Antibody mutations at the surface of a LexA family protein

The starting design is an antibody Fv that sits against helices and an adjoining loop of its target, a LexA family protein.

Target sequence: MGHHKVDYLTDIQERVLACIREHIAEDGEAPTVAEISVGVGRSVGAVHYQLRELEAKHAIALEPRRARGIRLT

Starting design: VH: QVQLVQSGAEVKKPGASVKVSCKASGYSFTYRGVHWVRQAPGQGLEWMGRIFADDGDTKYAPRLQDRVTMTRDTSTSTVYMELSSLRSEDTAVYYCASDRSRRAYWGQGTTVTVSS VL: DVVMTQSPLSLPVTLGQPASISCKSSQSLVNSDEVSLLNWFQQRPGQSPRRLIYQISKRDPGVPDRFSGSGSGTDFTLKISRVEAEDVGVYYCLQQLPGLLLFGQGTRLEIK

Predicted complex (target, then binder):
Amino acid sequence: MGHHKVDYLTDIQERVLACIREHIAEDGEAPTVAEISVGVGRSVGAVHYQLRELEAKHAIALEPRRARGIRLT
Amino acid sequence: QVQLVQSGAEVKKPGASVKVSCKASGYSFTYRGVHWVRQAPGQGLEWMGRIFADDGDTKYAPRLQDRVTMTRDTSTSTVYMELSSLRSEDTAVYYCASDRSRRAYWGQGTTVTVSS
Amino acid sequence: DVVMTQSPLSLPVTLGQPASISCKSSQSLVNSDEVSLLNWFQQRPGQSPRRLIYQISKRDPGVPDRFSGSGSGTDFTLKISRVEAEDVGVYYCLQQLPGLLLFGQGTRLEIK
């Protein structure tokens, strides 16, 4: 049987996901891309890429055209 | 409760090094940027650099990059800032701060005095 | 390199009168595509810095409503509508960027 039961997140993807979880827990709403960018030390473009990867891995869901449209699955 | 607790005051001679610690209690540094900021007497705040504890990734202020090293110990939720080749202008209060847009946590400060 | 510049550097104010502090960045940050994450800090004599304002205009919990922040692009302002004795100290603007903090030089507010 395979030893990898789920898709593993990269180190930066773990940091982005943690940023999202902590922001929701502390502030009651999802972070904006700018808030994530500052919190994880990556450009807006890099954060957009990581968010798409996280959605493809089913760790989050993205609502188009909403600044705070990140939801945890 | 969240606290950032720094190591105690230090007195050093020019040319020595100093290593200041910053320990989190009540929350984890793992996925957060921890910044180091210093303030010389009567002067403003100077950003020195930051470290992410998860992968140890660092970025240093260009004026200090040849003399500053930041490290972490994930088992103790502690980060360290080491400044080498100390000069009298390095006399300052050194702060650690947790990087969060809507929540700012600062350590109590560590006074480092460099005197001959 | 982006530099944050405050003016004035020294601000004597009569009790009960308004105060205004300017912070300007040397380059536009609009290329970041987002709302500027500009903060204001207060440092009272002998104390650690305390944040007052985040994201240009939002007050931290416990900060009196006589403090307000505004601005956009490269120009930002902290206002105190009526200065009180406890407001004495040094005020810093701080621009948050990905993995980087940029401080202004500070503005020393004193009661004249």

Numbering is sequential along each chain, and antibody residues are marked VH or VL. All structures and binding effects here are predicted by computation, not measured.

VH Tyr31 and Phe52 flank the target's Arg15, which pairs with VH Asp54 and Asp55. VH Arg32, Arg100, Arg102 and Arg103 face an acidic patch around the target's Glu22, Glu26 and Asp27. VL Leu37 and Gln96 rest on the target's Val38, with VL Pro98 against the loop beyond it. Each round is compared with the incumbent, the best design so far.

What happens when VH tyrosine 31 to arginine is paired with VL glutamine 96 to tyrosine? The predicted effect is strongly negative. VH Arg31, in CDR-H1, still lies on the target's Glu14, Arg15 and Ala18, and VL Tyr96, in CDR-L3, still meets its Val38. These unchanged contacts do not explain the loss, though a positive charge beside the target's Arg15 or a bulkier ring at VL 96 could contribute.

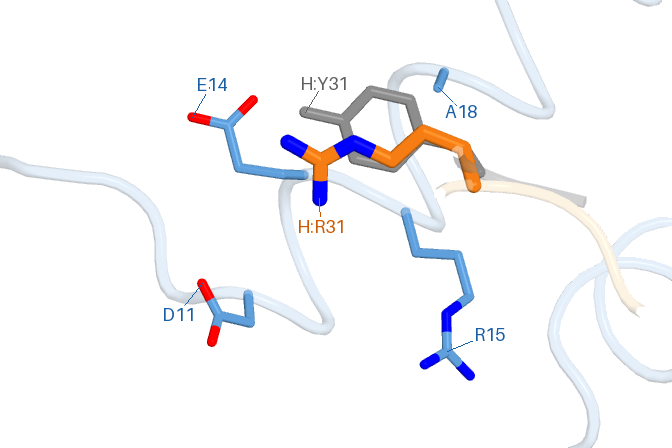
VH tyrosine 31 to arginine near the target's Glu14, Arg15 and Ala18, with the old side chain gray, the new one orange and target residues blue. Throughout, dashed lines are the polar contacts of just the one model drawn; a bond that most other predictions lack is treated as absent in the text.

How do VH phenylalanine 52 to isoleucine and VH aspartate 57 to glutamate fare together in CDR-H2? They are predicted to weaken binding greatly. VH Phe52 covers the target's Arg15, Gly39, Val40 and Gly41, whereas isoleucine only grazes that surface. VH Glu57 gains salt bridges to the target's Arg15 and Arg42, which apparently cannot make up for the lost packing, although neither mutation is isolated.

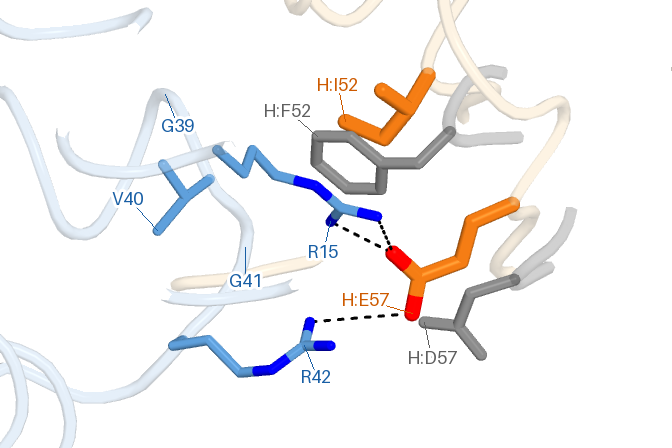
VH phenylalanine 52 to isoleucine and aspartate 57 to glutamate, with the target's Arg15 and Gly39 through Arg42.

What about VH arginine 100 to asparagine, in CDR-H3? The prediction is essentially unchanged, and the incumbent stays. Salt bridges to the target's Glu22 and Glu26 disappear, but VH Arg102 picks up its Glu35 and VH Arg103 its Glu26. Neighboring arginines seem able to compensate.

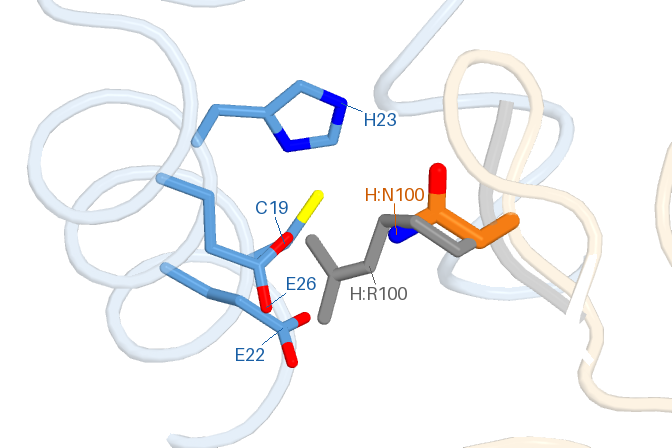
VH arginine 100 to asparagine, with the target's Glu22, His23 and Glu26.

Where does VL leucine 37 to proline, in CDR-L1, leave the design? It comes out behind in the prediction. Both side chains touch the target's Val38, but VH Arg102 loses its salt bridge to the target's Asp27, while VH Asp57 gains one to its Arg42. Proline's short reach and constrained backbone may fit this site less well.

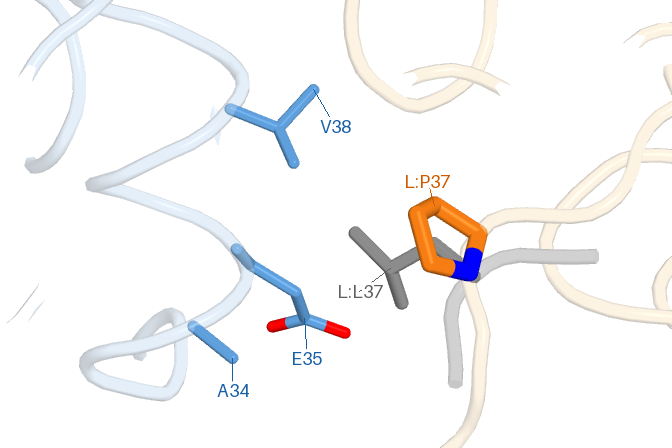
VL leucine 37 to proline, with the target's Ala34, Glu35 and Val38.

What follows from VL proline 98 to tyrosine? Predicted binding falls sharply. The proline, in CDR-L3, nestles against the target's Ser37, Gly41 and Arg42, while tyrosine finds no stable contact. VH Arg32 also loses its salt bridge to the target's Glu26. The large ring probably cannot fit where the compact proline sits.

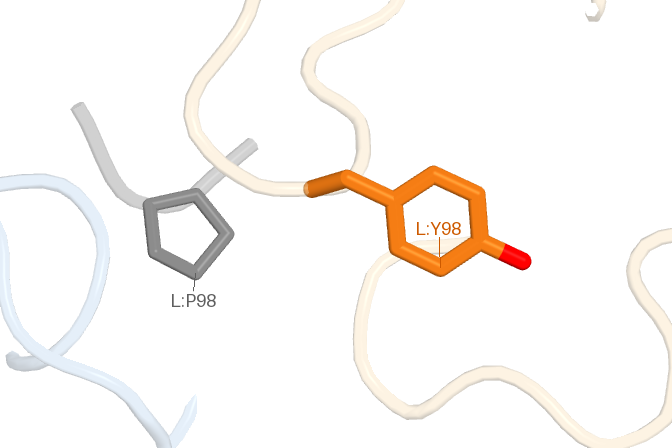
VL proline 98 to tyrosine, with the old binder overlaid on the new pose and no target residue near enough to draw.

How does VH aspartate 54 to asparagine do alongside VL glycine 99 to asparagine? The predicted effect is positive, and the pair enters the incumbent. VH 54 trades a salt bridge with the target's Arg15 for packing against it and a hydrogen bond to the target's Asp11 backbone. In CDR-L3, where glycine hardly reaches the target, VL Asn99 packs against the target's Gly41 and hydrogen bonds to its backbone. Amides suit exposed backbone, but this round cannot divide the credit.

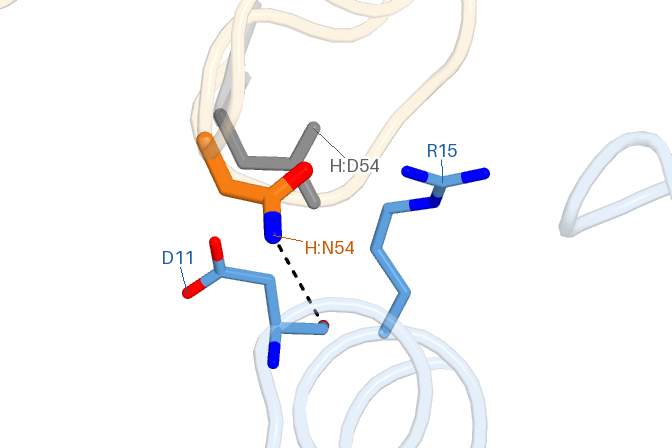
VH aspartate 54 to asparagine, with the target's Asp11 and Arg15.

What comes of VL glutamine 55 to arginine with VL leucine 97 to alanine? The prediction hardly moves, so neither is kept. In CDR-L2, VL Gln55 hydrogen bonds to the target's Glu35. Arginine forms salt bridges with the target's Glu35 and Asp27 and reaches its His23, but also nears its positive Arg68. VL 97 only brushes the target's Val38 either way, and VL Asn99 loses its backbone hydrogen bond. Gains and costs may cancel.

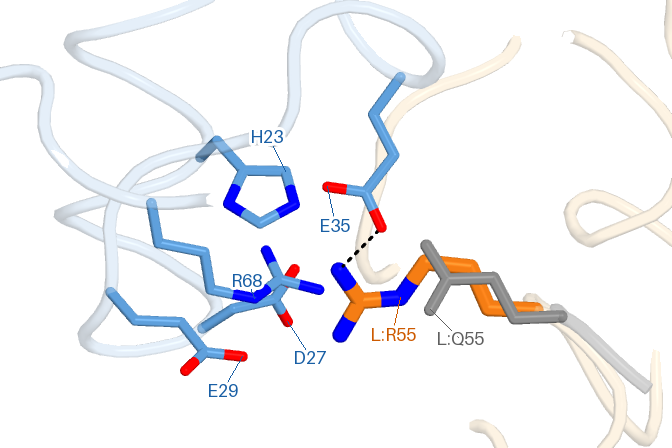
VL glutamine 55 to arginine, with the target's His23, Asp27, Glu35 and Arg68.

What does VH phenylalanine 52 to lysine do? It comes out far behind in the prediction. The variant cannot be placed reliably on the target, so its contacts are unknown. Plausibly, a flexible, positive side chain is a poor substitute for a flat ring lying against the target's Arg15 and Gly39 through Gly41.

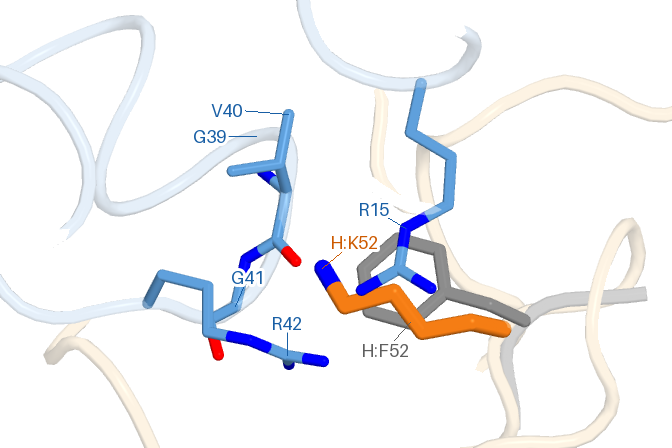
VH phenylalanine 52 to lysine, overlaid on the earlier design's pose, with the target's Arg15 and Gly39 through Arg42.

And VH arginine 50 to alanine together with VL glutamate 34 to aspartate? The predicted effect is negative. Alanine removes a CDR-H2 charge near the target's Arg42, but VH Lys59 moves in beside that same residue. VL 34, in CDR-L1, skims the target's Val44 before and after. Meanwhile VH Tyr31 and Phe52 lose some packing and VL Asn99 its hydrogen bond. VH Arg50 may help organize the site, though either mutation could be responsible.

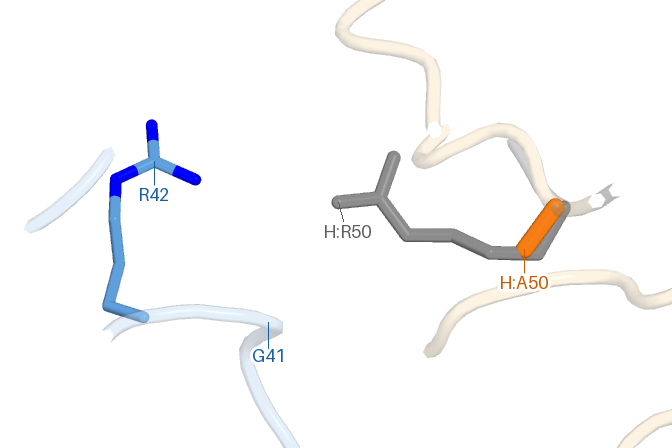
VH arginine 50 to alanine, with the target's Gly41 and Arg42.

How does the design respond to VH aspartate 55 to asparagine plus VH arginine 102 to serine? The combination is predicted to weaken binding substantially. VH 55 gives up its salt bridge to the target's Arg15, and nearby VH Asn54 and Asp57 lose polar contacts too. VH 102 exchanges packing on the target's Asp27 for hydrogen bonds to its Glu26 and Asp27. A disrupted network around the target's Arg15 is a likely cause, but the serine may share the blame.

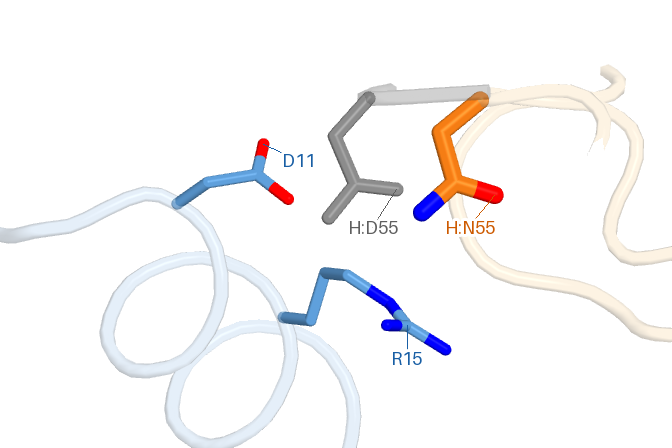
VH aspartate 55 to asparagine, with the target's Asp11 and Arg15.

What is the result of VH phenylalanine 52 to aspartate? The predicted effect is heavily negative. Aspartate forms a salt bridge with the target's Arg15, but the ring's packing is gone, the pose shifts, and VH Tyr31 loses its hold on the target's Glu14 and Arg15. With isoleucine and lysine, this suggests that the position needs a broad, flat surface more than a charge.

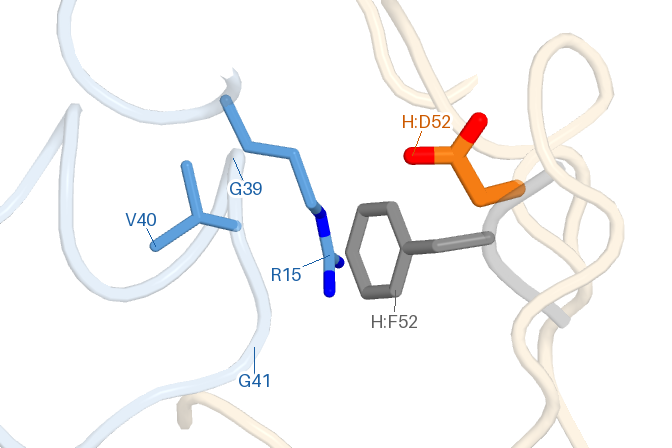
VH phenylalanine 52 to aspartate, with the target's Arg15 and Gly39 through Gly41.

Where does VL proline 98 to serine land? It is level with the incumbent in the prediction and is not adopted. Serine no longer packs against the target's Ser37 but keeps its Gly41 and Arg42. Set beside tyrosine, this implies that small size matters more than proline's rigidity.

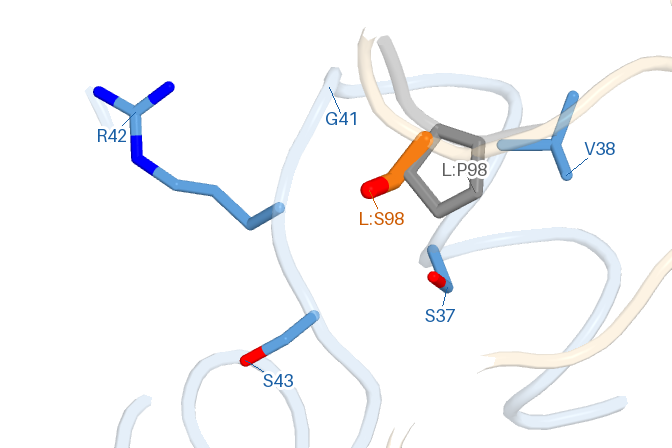
VL proline 98 to serine, with the target's Ser37, Val38, Gly41 and Arg42.

What happens with VL leucine 37 to phenylalanine? It is predicted to strengthen binding and becomes the incumbent. Leucine packs only against the target's Val38, whereas the ring spreads across its Ala34, Glu35 and Val38. VL Pro98 now reaches the target's Val38 as well. Fuller coverage of this helix face probably explains the gain.

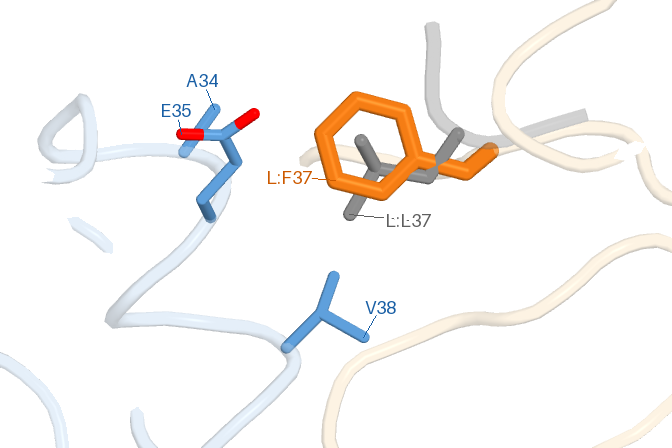
VL leucine 37 to phenylalanine, with the target's Ala34, Glu35 and Val38.

What about VL phenylalanine 37 to tyrosine? The predicted effect is neutral, and phenylalanine stays. Tyrosine covers the same Ala34, Glu35 and Val38 of the target, and its hydroxyl adds no hydrogen bond to them. The ring seems to be what counts.

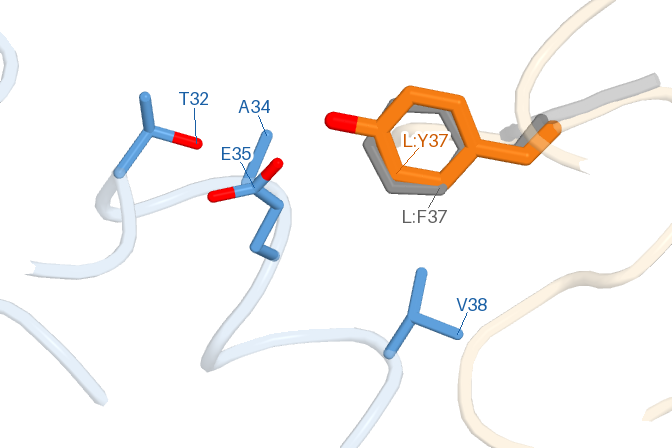
VL phenylalanine 37 to tyrosine, with the target's Ala34, Glu35 and Val38.

How does VH arginine 100 to asparagine fare when joined by VL aspartate 33 to glutamate? The prediction shows little difference, leaving the incumbent in place. VH Asn100 touches the target's Glu22 without salt bridges. In CDR-L1, VL Asp33 hydrogen bonds to the target's Ser43 and the backbone of its Val44 and Gly45, while the longer glutamate loses those bonds. The contacts do not explain why this costs so little.

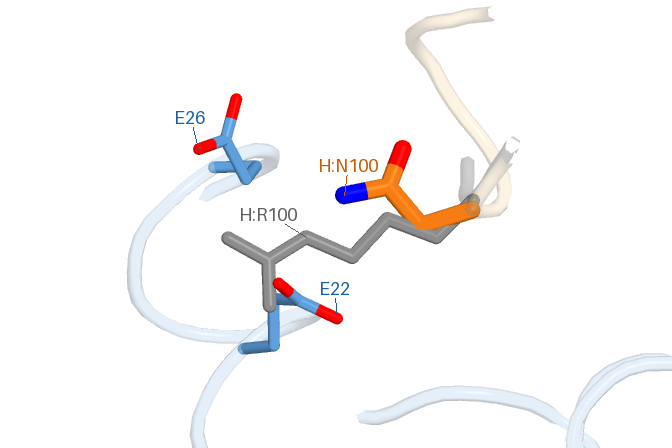
VH arginine 100 to asparagine, with the target's Glu22 and Glu26.

And VH arginine 100 to lysine with VL aspartate 33 to glutamate? Predicted binding is about the same, and neither is retained. Lysine keeps the salt bridge to the target's Glu26 but not its Glu22, while VL Glu33 only skims the target's Ser43 through Gly45. Since lysine and asparagine both match arginine, charge at VH 100 appears dispensable.

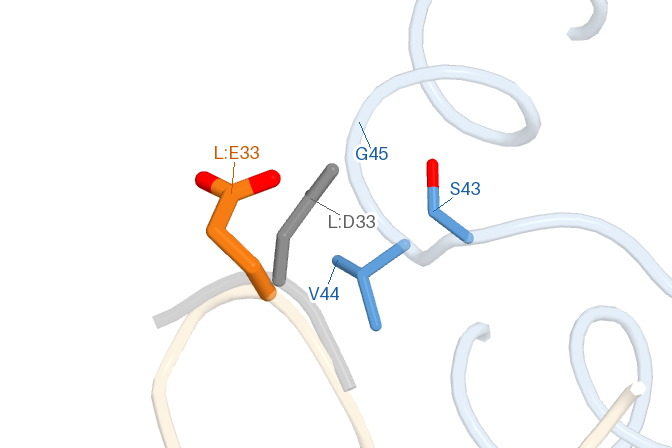
VL aspartate 33 to glutamate, with the target's Ser43, Val44 and Gly45.

What does VH asparagine 54 to aspartate do? It ties with the incumbent in the prediction, so asparagine remains. The salt bridge to the target's Arg15 returns in place of hydrogen bonds to that residue and its Asp11 backbone, while VH Asp57 loses its own bridge to the target's Arg15. This reversal suggests that VL Asn99 supplied most of the earlier paired gain, although the background now includes VL Phe37.

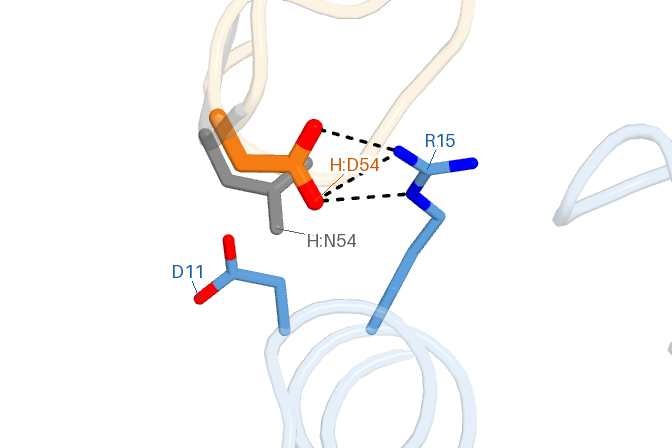
VH asparagine 54 to aspartate, with the target's Asp11 and Arg15.

The best design overall carries VH aspartate 54 to asparagine, VL glycine 99 to asparagine and VL leucine 37 to phenylalanine. It comes out far ahead of the start in the prediction, with a confidently modelled interface.

Final design: VH: QVQLVQSGAEVKKPGASVKVSCKASGYSFTYRGVHWVRQAPGQGLEWMGRIFANDGDTKYAPRLQDRVTMTRDTSTSTVYMELSSLRSEDTAVYYCASDRSRRAYWGQGTTVTVSS VL: DVVMTQSPLSLPVTLGQPASISCKSSQSLVNSDEVSFLNWFQQRPGQSPRRLIYQISKRDPGVPDRFSGSGSGTDFTLKISRVEAEDVGVYYCLQQLPNLLLFGQGTRLEIK

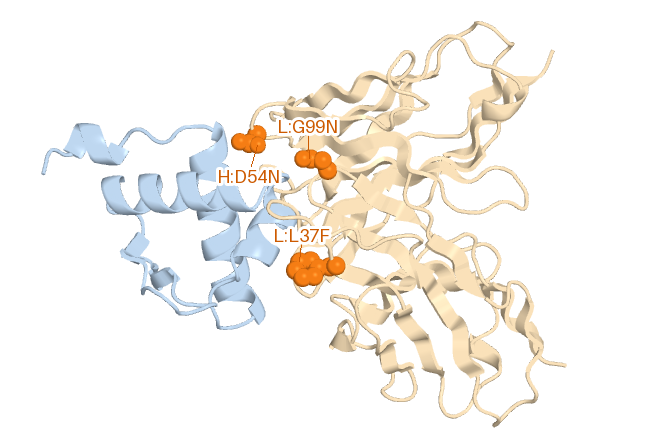
The final complex, with the target pale blue, the binder pale orange and side chains that differ from the start as orange spheres.

For this target, the predictions favor aromatic packing supported by polar contacts. They call for phenylalanine at VH 52, over the target's Arg15 and Gly39 through Gly41, and phenylalanine or tyrosine at VL 37, over its Ala34, Glu35 and Val38. Along the target's Gly41 loop, they favor a small residue at VL 98 and probably asparagine at VL 99. VH Tyr31, Arg50, Asp55 and Arg102 and VL Gln96 are prudent to keep, though each is changed only as part of a pair. VH 54 and VH 100 are more forgiving. The predictions discourage charge at VH 52, bulk at VL 98, proline at VL 37, and giving up close packing to gain a salt bridge.